User: The target is the bacterial UPF0311 protein NSE01_35070, possibly just one domain of it.

Its sequence is: MDRRGLLGGLAAGGAALASGAGTAAAAEPPAGPRPVLVYTAVALLEERVSHGKTPYGERFRIPIIGGTFEGPEIRGRIVPGGADWQLLRADGYLELLADYFMETDDKVQIKVFNRGLIQTVPGPDGQRYAMTTPRFEAPLGKYGWLNQFIFAGTVAPGEGKVPSVRLSIYKLV

The starting nanobody (VHH) is: QLQLVESGGGLVQAGGSMRLSCAASRNILGYEMGWHRQAPGKQRELVAKIASFITAYADSVKGRFTISRDNTKNTVYLQMNSLKVEDTAVYYCAARYSKGSPPYWGQGTQVTVSS

Computed backbone of the complex, before any changes:
């Protein structure tokens, strides 16, 4: 918890300086978060449905019709029936909100809310920002660790005949 | 109202590469864009499509062809590598606004792959 109230350094809500004199403990931030791969996935999609242009951007719904995921401690399938509620902004960024269930091989159902931000127009160097941050609701028990971390992910187009995306999901430690 | 003009076709040797372009007459940001092809005596078939960043490919071109788009130029590309004689066809650009909407089509561009 922040303890200063005068000159502490927070990005969006801080109040300025770090309070008077040199401080050894505040001079070196902790090591940054480290991504640890949890699983990879392929999500299968239906053709998107436009719900029209709004002042916030163009709203699309992309049905999620299946897929698989696999990692060292968790694996299974993507349950059909969810969707990605996408907002295509006028500046060419796509906001993702995928809302679906995963089912493990041992039949545990896990809710996924996967927010993302995708640059649909590559930058001048040909690179494209495409990152997500999934949130899970796992039942108590074997997969409860999914409730105990912040996660980040990558998203890339799939290569099959059925529209798809490839995801890589990392816990931050 | 949306007009599509393909370019970049021609004659190419088997194993070679070629890039097709499709210029749109207006903003394509909200469209699903695609490439189809029709060989003589065959029905038109999907080659590749892209909606936003999400792509799909016919099995016959997977790993060899890449669809991409530049929304600032209202242009869609098909990069074709490791071309085969079987890829010989007229290639058509298509645009669809939403599921269930009729597509707009370009006039097509001939691609001929010689052995």
């Amino acid at each position: 918890m922040d303890r200063r109230g005068l000159l502490g350094g927070l990005a969006a809500g801080g109040a300025a300086l770090a309070s008077g004199a040199g401080t050894a403990a505040a001079a070196e931030p902790p090591a940054g978060p480290r991504p640890v791969l949890v699983y990879t996935a392929v999500a299968l999609l239906e053709e998107r449905v436009s719900h029209g242009k709004t002042p916030y951007g163009e709203r699309f719904r992309i049905p999620i019709i299946g897929g698989t995921f696999e990692g060292p401690e968790i694996r299974g399938r993507i349950v059909p029936g969810g969707a990605d509620w996408q907002l295509l902004r006028a500046d060419g960024y796509l906001e993702l909100l995928a809302d679906y269930f995963m089912e493990t091989d041992d039949k545990v159902q896990i809710k996924v809310f996967n927010r993302g931000l995708i640059q649909t127009v590559p930058g001048p160097d040909g690179q494209r920002y495409a990152m997500t941050t999934p949130r899970f609701e796992a039942p108590l028990g074997k997969y409860g660790w999914l409730n105990q971390f912040i996660f980040a992910g990558t998203v890339a187009p799939g290569e099959g005949k059925v529209p798809s995306v490839r995801l890589s999901i990392y816990k931050l430690v | 109202q949306l007009q599509l003009v393909e370019s970049g076709g021609g004659l190419v040797q088997a194993g070679g590469s070629m890039r097709l372009s499709c210029a749109a007459s207006r903003n394509i940001l909200g469209y699903e864009m695609g490439w189809h092809r029709q060989a003589p005596g065959k029905q038109r078939e999907l080659v590749a499509k892209i909606a936003s960043f999400i792509t799909a490919y016919a099995d016959s071109v997977k790993g060899r062809f890449t669809i991409s788009r530049d929304n600032t130029k209202n242009t869609v590309y098909l990069q074709m590598n490791s071309l085969k004689v079987e890829d010989t066809a007229v290639y058509y650009c298509a645009a669809r606004y939403s599921k269930g909407s009729p597509p707009y089509w370009g006039q097509g561009t001939q691609v001929t792959v010689s052995s």

What is the site like?

Reply: It combines strands carrying hydrophobic residues, such as I118, V155 and V165, with loops carrying charged ones, such as E47, R48 and E159. All structures and binding effects here come from computed models of the complex and their interfaces, not from measurements.

User: What does K99→R do in the binder's CDR3?

Reply: The starting design has no reliable pose, so K99 has no assignable contacts. Predicted binding is about the same with arginine. Exchanging one positive side chain for another leaves the placement uncertain, and the start remains the working design.

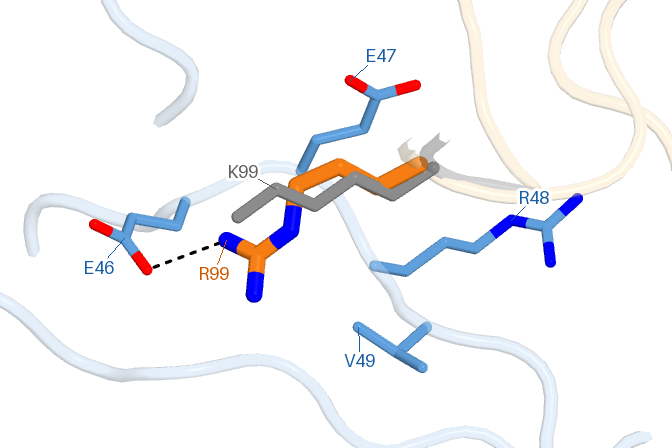
K99→R is shown near target E46 to V49, with the old side chain gray, the new one orange and target residues blue. Only one of the repeated predictions is pictured each time, with dashes for its possible hydrogen bonds; some don't hold up in repeat predictions, and the text doesn't count them.

User: How about G30→W/T55→H?

Reply: Neither G30 in CDR1 nor T55 in CDR2 has defined partners. The pair weakens predicted binding and is dropped. Both mutations add bulk, but without a dependable pose, contacts cannot explain the result.

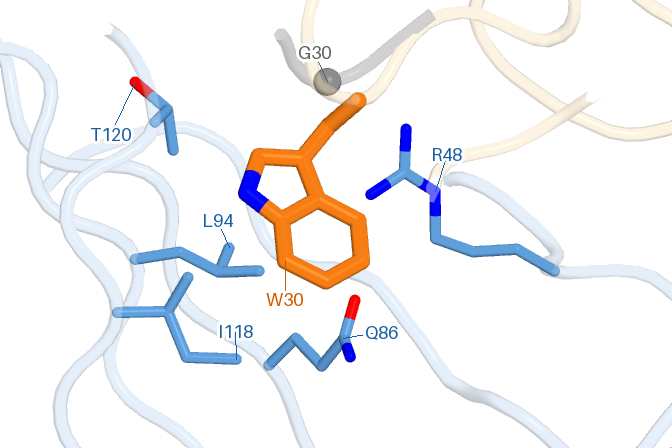
G30→W appears near target R48, L94 and I118, with the old binder laid onto the new pose.

User: And I54→P/Y57→M?

Reply: These CDR2 residues also lack assignable contacts. Predicted binding is weaker, so both stay as they were. The pose is still unresolved; proline may restrict the loop, but its effect cannot be separated from losing the tyrosine.

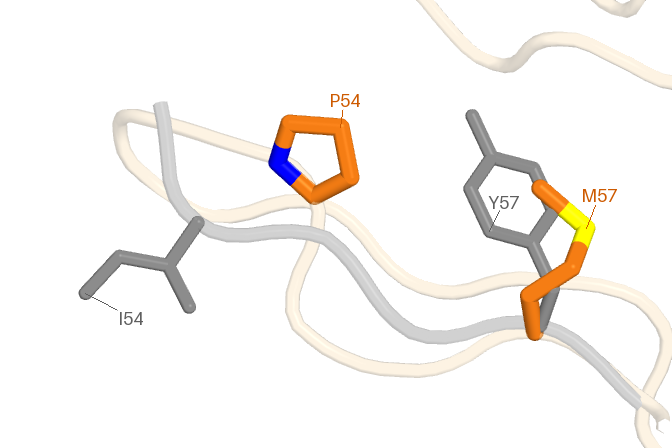
I54→P/Y57→M is shown with the old binder laid onto the new pose.

User: What happens with G30→S?

Reply: G30 has no side chain and no established partner. Serine makes predicted binding far stronger, and this becomes the working design. A defined pose emerges, in which S30 makes a backbone hydrogen bond to target R48 and another hydrogen bond to target E58. A small hydroxyl probably suits that carboxylate and helps anchor CDR1.

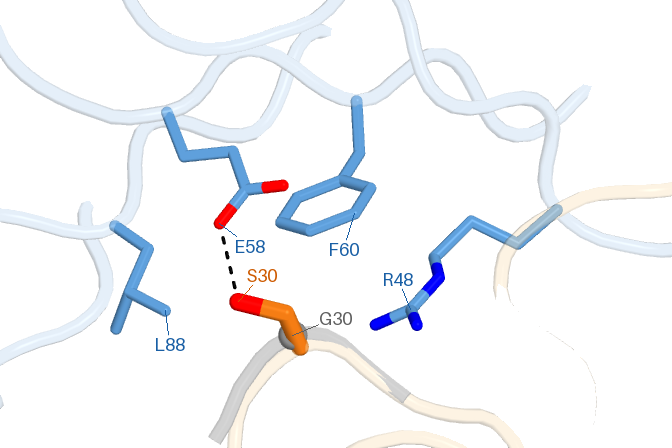
G30→S is shown among target R48, E58, F60 and L88.

User: What about L29→G/R96→Y?

Reply: L29 in CDR1 only grazes target R48, L88, G92 and T120, while R96 in CDR3 forms a salt bridge with target E47. Predicted binding becomes much weaker, and the pair is discarded. The binder no longer has a clear placement. Tyrosine cannot preserve the charge pair, and glycine may loosen CDR1, so either could be responsible.

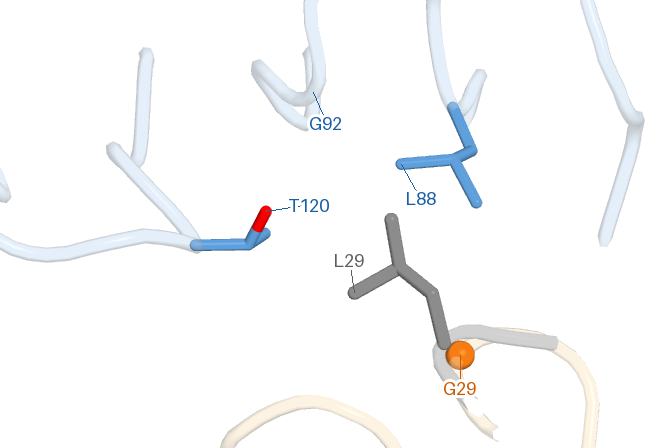
L29→G appears near target L88, G92 and T120, with the variant laid onto the earlier pose.

User: How does L29→I/T55→I fare?

Reply: L29 has only those glancing contacts, and T55 hydrogen-bonds to the backbone of target G158. Predicted binding is stronger, so both mutations enter the working design. I29 rests against target L88, and I55 against target P157. Binder I54 gains target I62 and loses V165, while binder Y97 now bonds to target S50 through backbone. Better hydrophobic fit may explain the gain, though neither mutation is isolated.

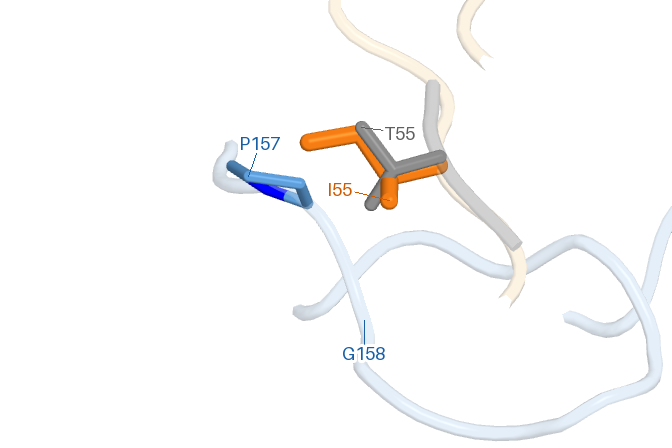
T55→I is shown beside target P157 and G158.

User: What does I54→Q/Y97→S do?

Reply: I54 nestles against target L45, I62 and P163. Y97 in CDR3 lies against target S50 and E58 and hydrogen-bonds with both. This design is predicted to bind far more weakly and is set aside. It has no trustworthy pose, plausibly because glutamine suits a hydrophobic patch poorly and serine lacks tyrosine's reach.

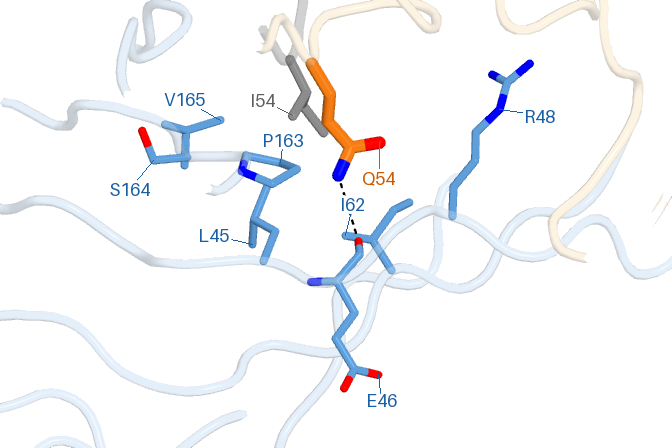
I54→Q is shown with target L45, I62, P163 and V165.

User: And I55→T/S98→N?

Reply: I55 touches target P157, while S98 in CDR3 touches target S50 and bonds to its backbone. Predicted binding is essentially unchanged, so the working design stays. N98 keeps serine's contacts. T55 retains target P157 and adds hydrogen bonds to the backbones of G158 and S164, and binder I54 regains target V165. However, binder Y97 loses its bond to target S50 and its packing against E58, and binder K99 loses a backbone bond with target R48. The gains and losses may cancel.

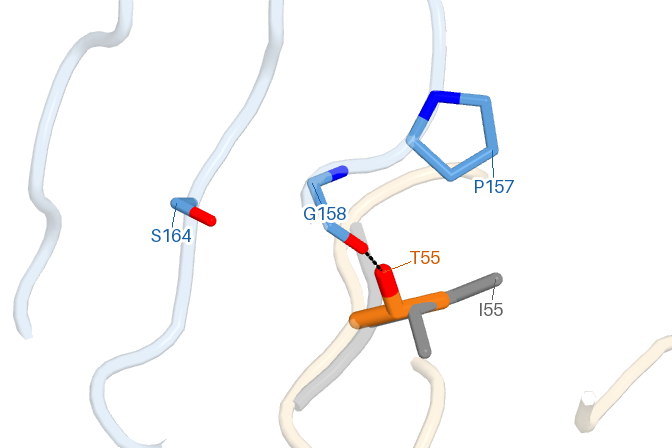
I55→T is shown beside target P157, G158 and S164.

User: What about A51→S/F53→I in CDR2?

Reply: A51 just brushes target R48, whereas F53 spans target L94, L96, I118, V155 and V165. Much weaker predicted binding rules this pair out. S51 still only brushes R48, and I53 retains just I118. Binder A56 loses target P163, although binder Y97 gains a backbone bond to target R48. Reduced hydrophobic coverage is a likely cause, but both mutations may contribute.

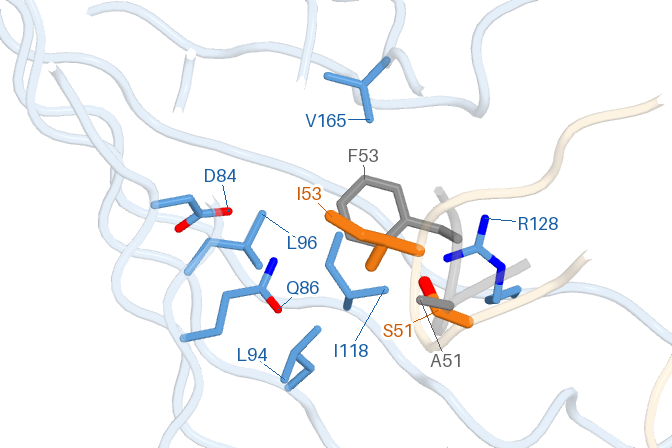
A51→S/F53→I is shown with target L94, L96, I118 and V165.

User: How does S30→Y compare?

Reply: S30 hydrogen-bonds with target R48 and E58. With tyrosine, predicted binding is far weaker, so serine stays. Y30 keeps the backbone bond to R48 and leans on target E58 and L88, but the hydrogen bond to E58 disappears. Among other shifts, binder D59 loses its salt bridge with target K161. The ring probably cannot place its hydroxyl where serine does, and may nudge the whole binder.

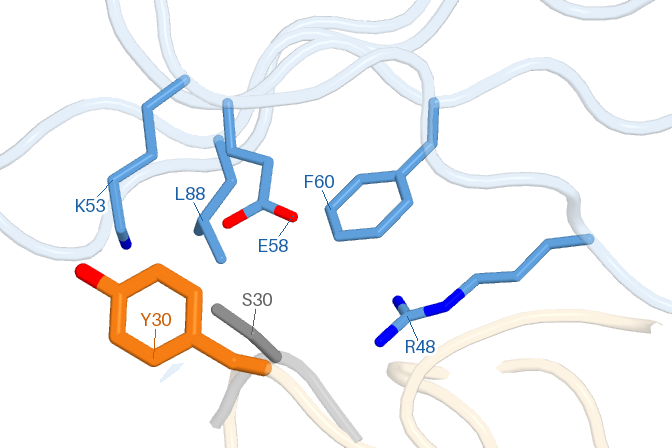
S30→Y is shown among target R48, E58, F60 and L88.

User: What happens with F53→D/S98→Y?

Reply: F53 covers the hydrophobic patch around target I118, and S98 bonds to the backbone of target S50. Predicted binding weakens sharply, and neither mutation is kept. No reliable pose remains. Burying aspartate's charge among nonpolar residues is probably costly, and tyrosine may be too large beside S50.

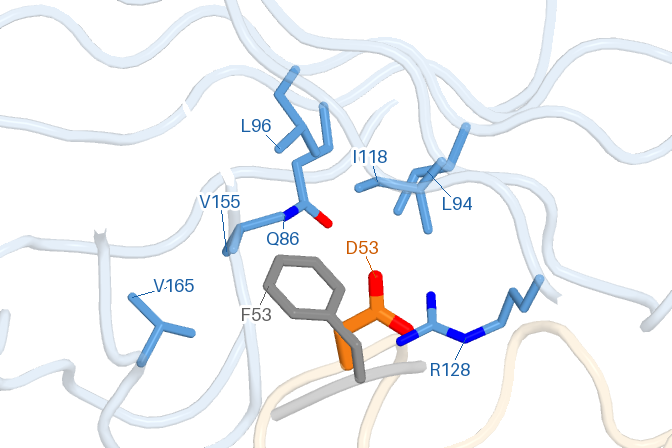
F53→D appears near target L94, I118, V155 and V165, with the variant laid onto the earlier pose.

User: And F53→I alone?

Reply: F53 reaches target L94 and L96 as well as I118, V155 and V165. Predicted binding is weaker, leaving the working design unchanged. I53 holds I118, V155 and V165 but misses the leucines, suggesting that lost coverage matters in this version of the loop. The drop is smaller than with A51→S included, so that serine appears to add its own cost.

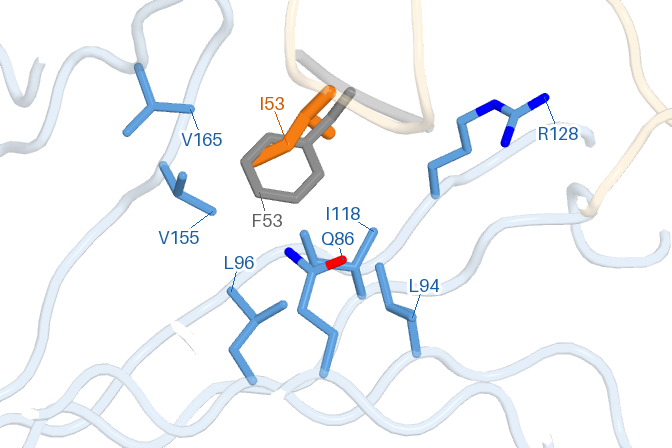
F53→I is shown among target L94, L96, I118, V155 and V165.

User: What does I55→W/Y97→S do?

Reply: I55 sits against target P157, and Y97 engages target S50 and E58. The result is far weaker predicted binding, and the pair is dropped. The placement becomes uncertain, as in the other design containing Y97→S. That casts suspicion on losing the tyrosine, although tryptophan could also crowd CDR2.

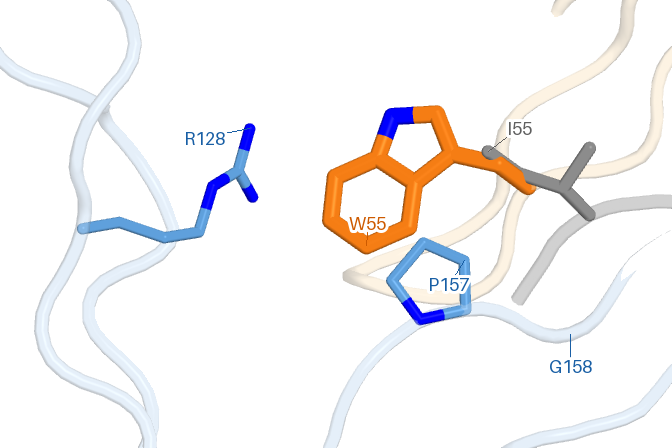
I55→W is shown near target R128, P157 and G158.

User: How about Y57→E/K99→R?

Reply: Y57 lies against target E159 and pairs backbone to backbone with G160 and K161. K99 lies along target E47 and V49 and pairs similarly with R48. Predicted binding is much weaker, so neither is adopted. Those backbone bonds persist, but E57 rests on G160 instead of E159. R99 gains a salt bridge with target E46 while approaching the positive target R61, and binder D59 loses its bridge to K161. Charge repulsion at either mutated position could outweigh the new pairing.

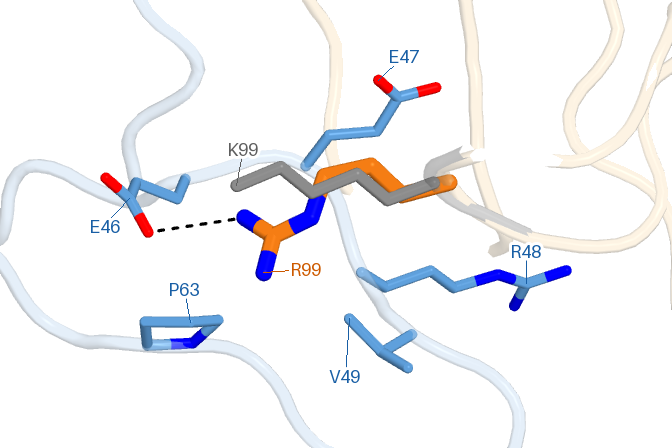
K99→R is shown with target E46, E47, R48 and V49.

User: And A58→Y/K99→Q?

Reply: A58 in CDR2 has no consistent target partner, while K99 contacts target E47, R48 and V49. Predicted binding is far weaker, and the working design stands. With no dependable pose, the cause is unclear: added bulk at 58 and lost charge at 99 are both candidates.

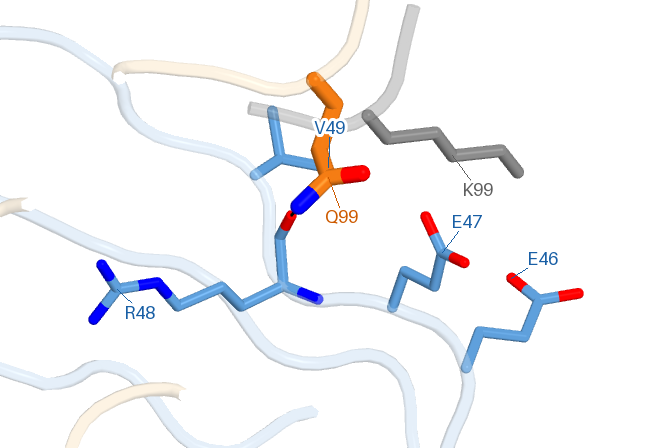
K99→Q is shown beside target E46 to V49.

User: What about F53→I/I55→T?

Reply: F53 covers the target's hydrophobic strand patch, and I55 touches target P157. Together these mutations strengthen predicted binding, giving a new working design. I53 contacts target I118, V155, A156 and V165. T55 keeps P157 and bonds to the backbones of target G158 and S164. Binder I54 regains V165, though binder D59 loses its bridge to target K161. Since F53→I alone is unfavorable and I55→T is neutral alongside S98→N, the positions appear coupled. Perhaps the smaller residue at 53 fits best when threonine fastens the loop.

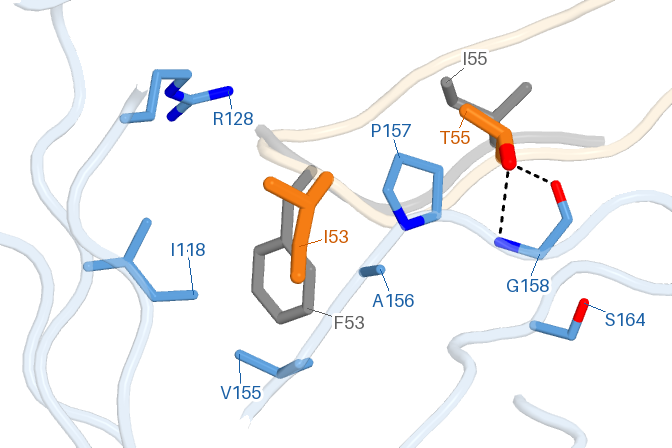
F53→I/I55→T is shown with target I118, V155, A156, P157, G158 and S164.

User: How does E32→N/S98→Y fare?

Reply: E32 in CDR1 sits near the similarly negative target E47, and S98 bonds to the backbone of target S50. Predicted binding turns far weaker, so the pair is rejected. N32 hydrogen-bonds to E47, but Y98 loses S50 and merely skims target R48. Binder Y97 also loses its S50 bond and its packing against target E58. Disruption of CDR3 probably outweighs the relieved repulsion and new contacts elsewhere, though neither mutation is tested alone.

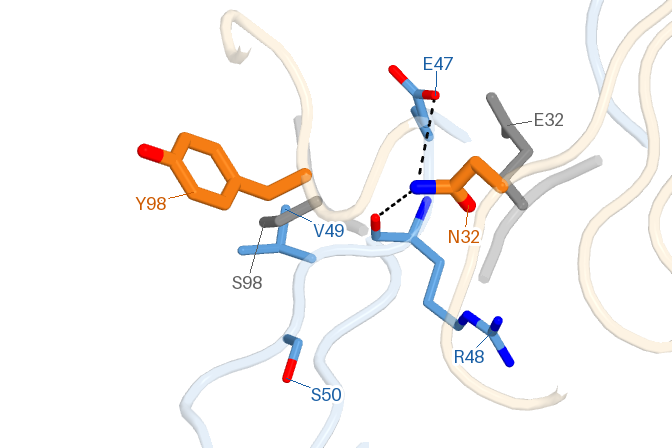
E32→N/S98→Y is shown near target E47, R48, V49 and S50.

User: Which design is best overall?

Reply: The one carrying L29→I/G30→S/F53→I, with position 55 back at threonine. Its predicted binding is far stronger than the start's, and its interface is modelled with confidence.

Its sequence is: QLQLVESGGGLVQAGGSMRLSCAASRNIISYEMGWHRQAPGKQRELVAKIASIITAYADSVKGRFTISRDNTKNTVYLQMNSLKVEDTAVYYCAARYSKGSPPYWGQGTQVTVSS

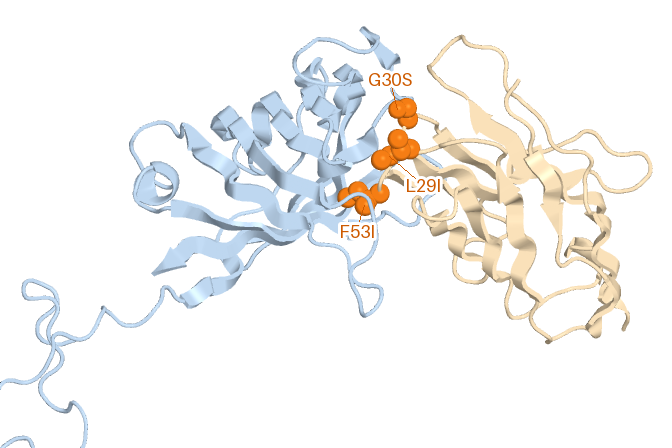
The whole complex shows the target pale blue and the binder pale orange, with side chains that differ from the start as orange spheres.

User: What does this target want from a binder?

Reply: In CDR1, the predictions most clearly favor a small hydrogen-bonding serine at 30, facing target R48 and E58. Beside it, hydrophobic I29 meets target L88 and T120.

In CDR2, they favor hydrophobic side chains at 53 and 54, against the target surface around I118, V165 and I62. Positions 53 and 55 are best chosen together: phenylalanine beats isoleucine when 55 is isoleucine, but I53 with the hydrogen-bonding T55 ranks highest. Binder Y57 extends the interface to target E159 and G160.

In CDR3, they favor keeping positive R96 opposite target E47, aromatic Y97 and compact, polar S98 at target S50, and K99 along target E47 to V49, although this evidence comes mostly from paired mutations.

The predictions disfavor a large ring at 30. With less certainty about individual blame, they also disfavor bulky rings at 55, 58 or 98, negative charge at 53 or 57, polar replacements at 51 or 54, and shrinking Y97.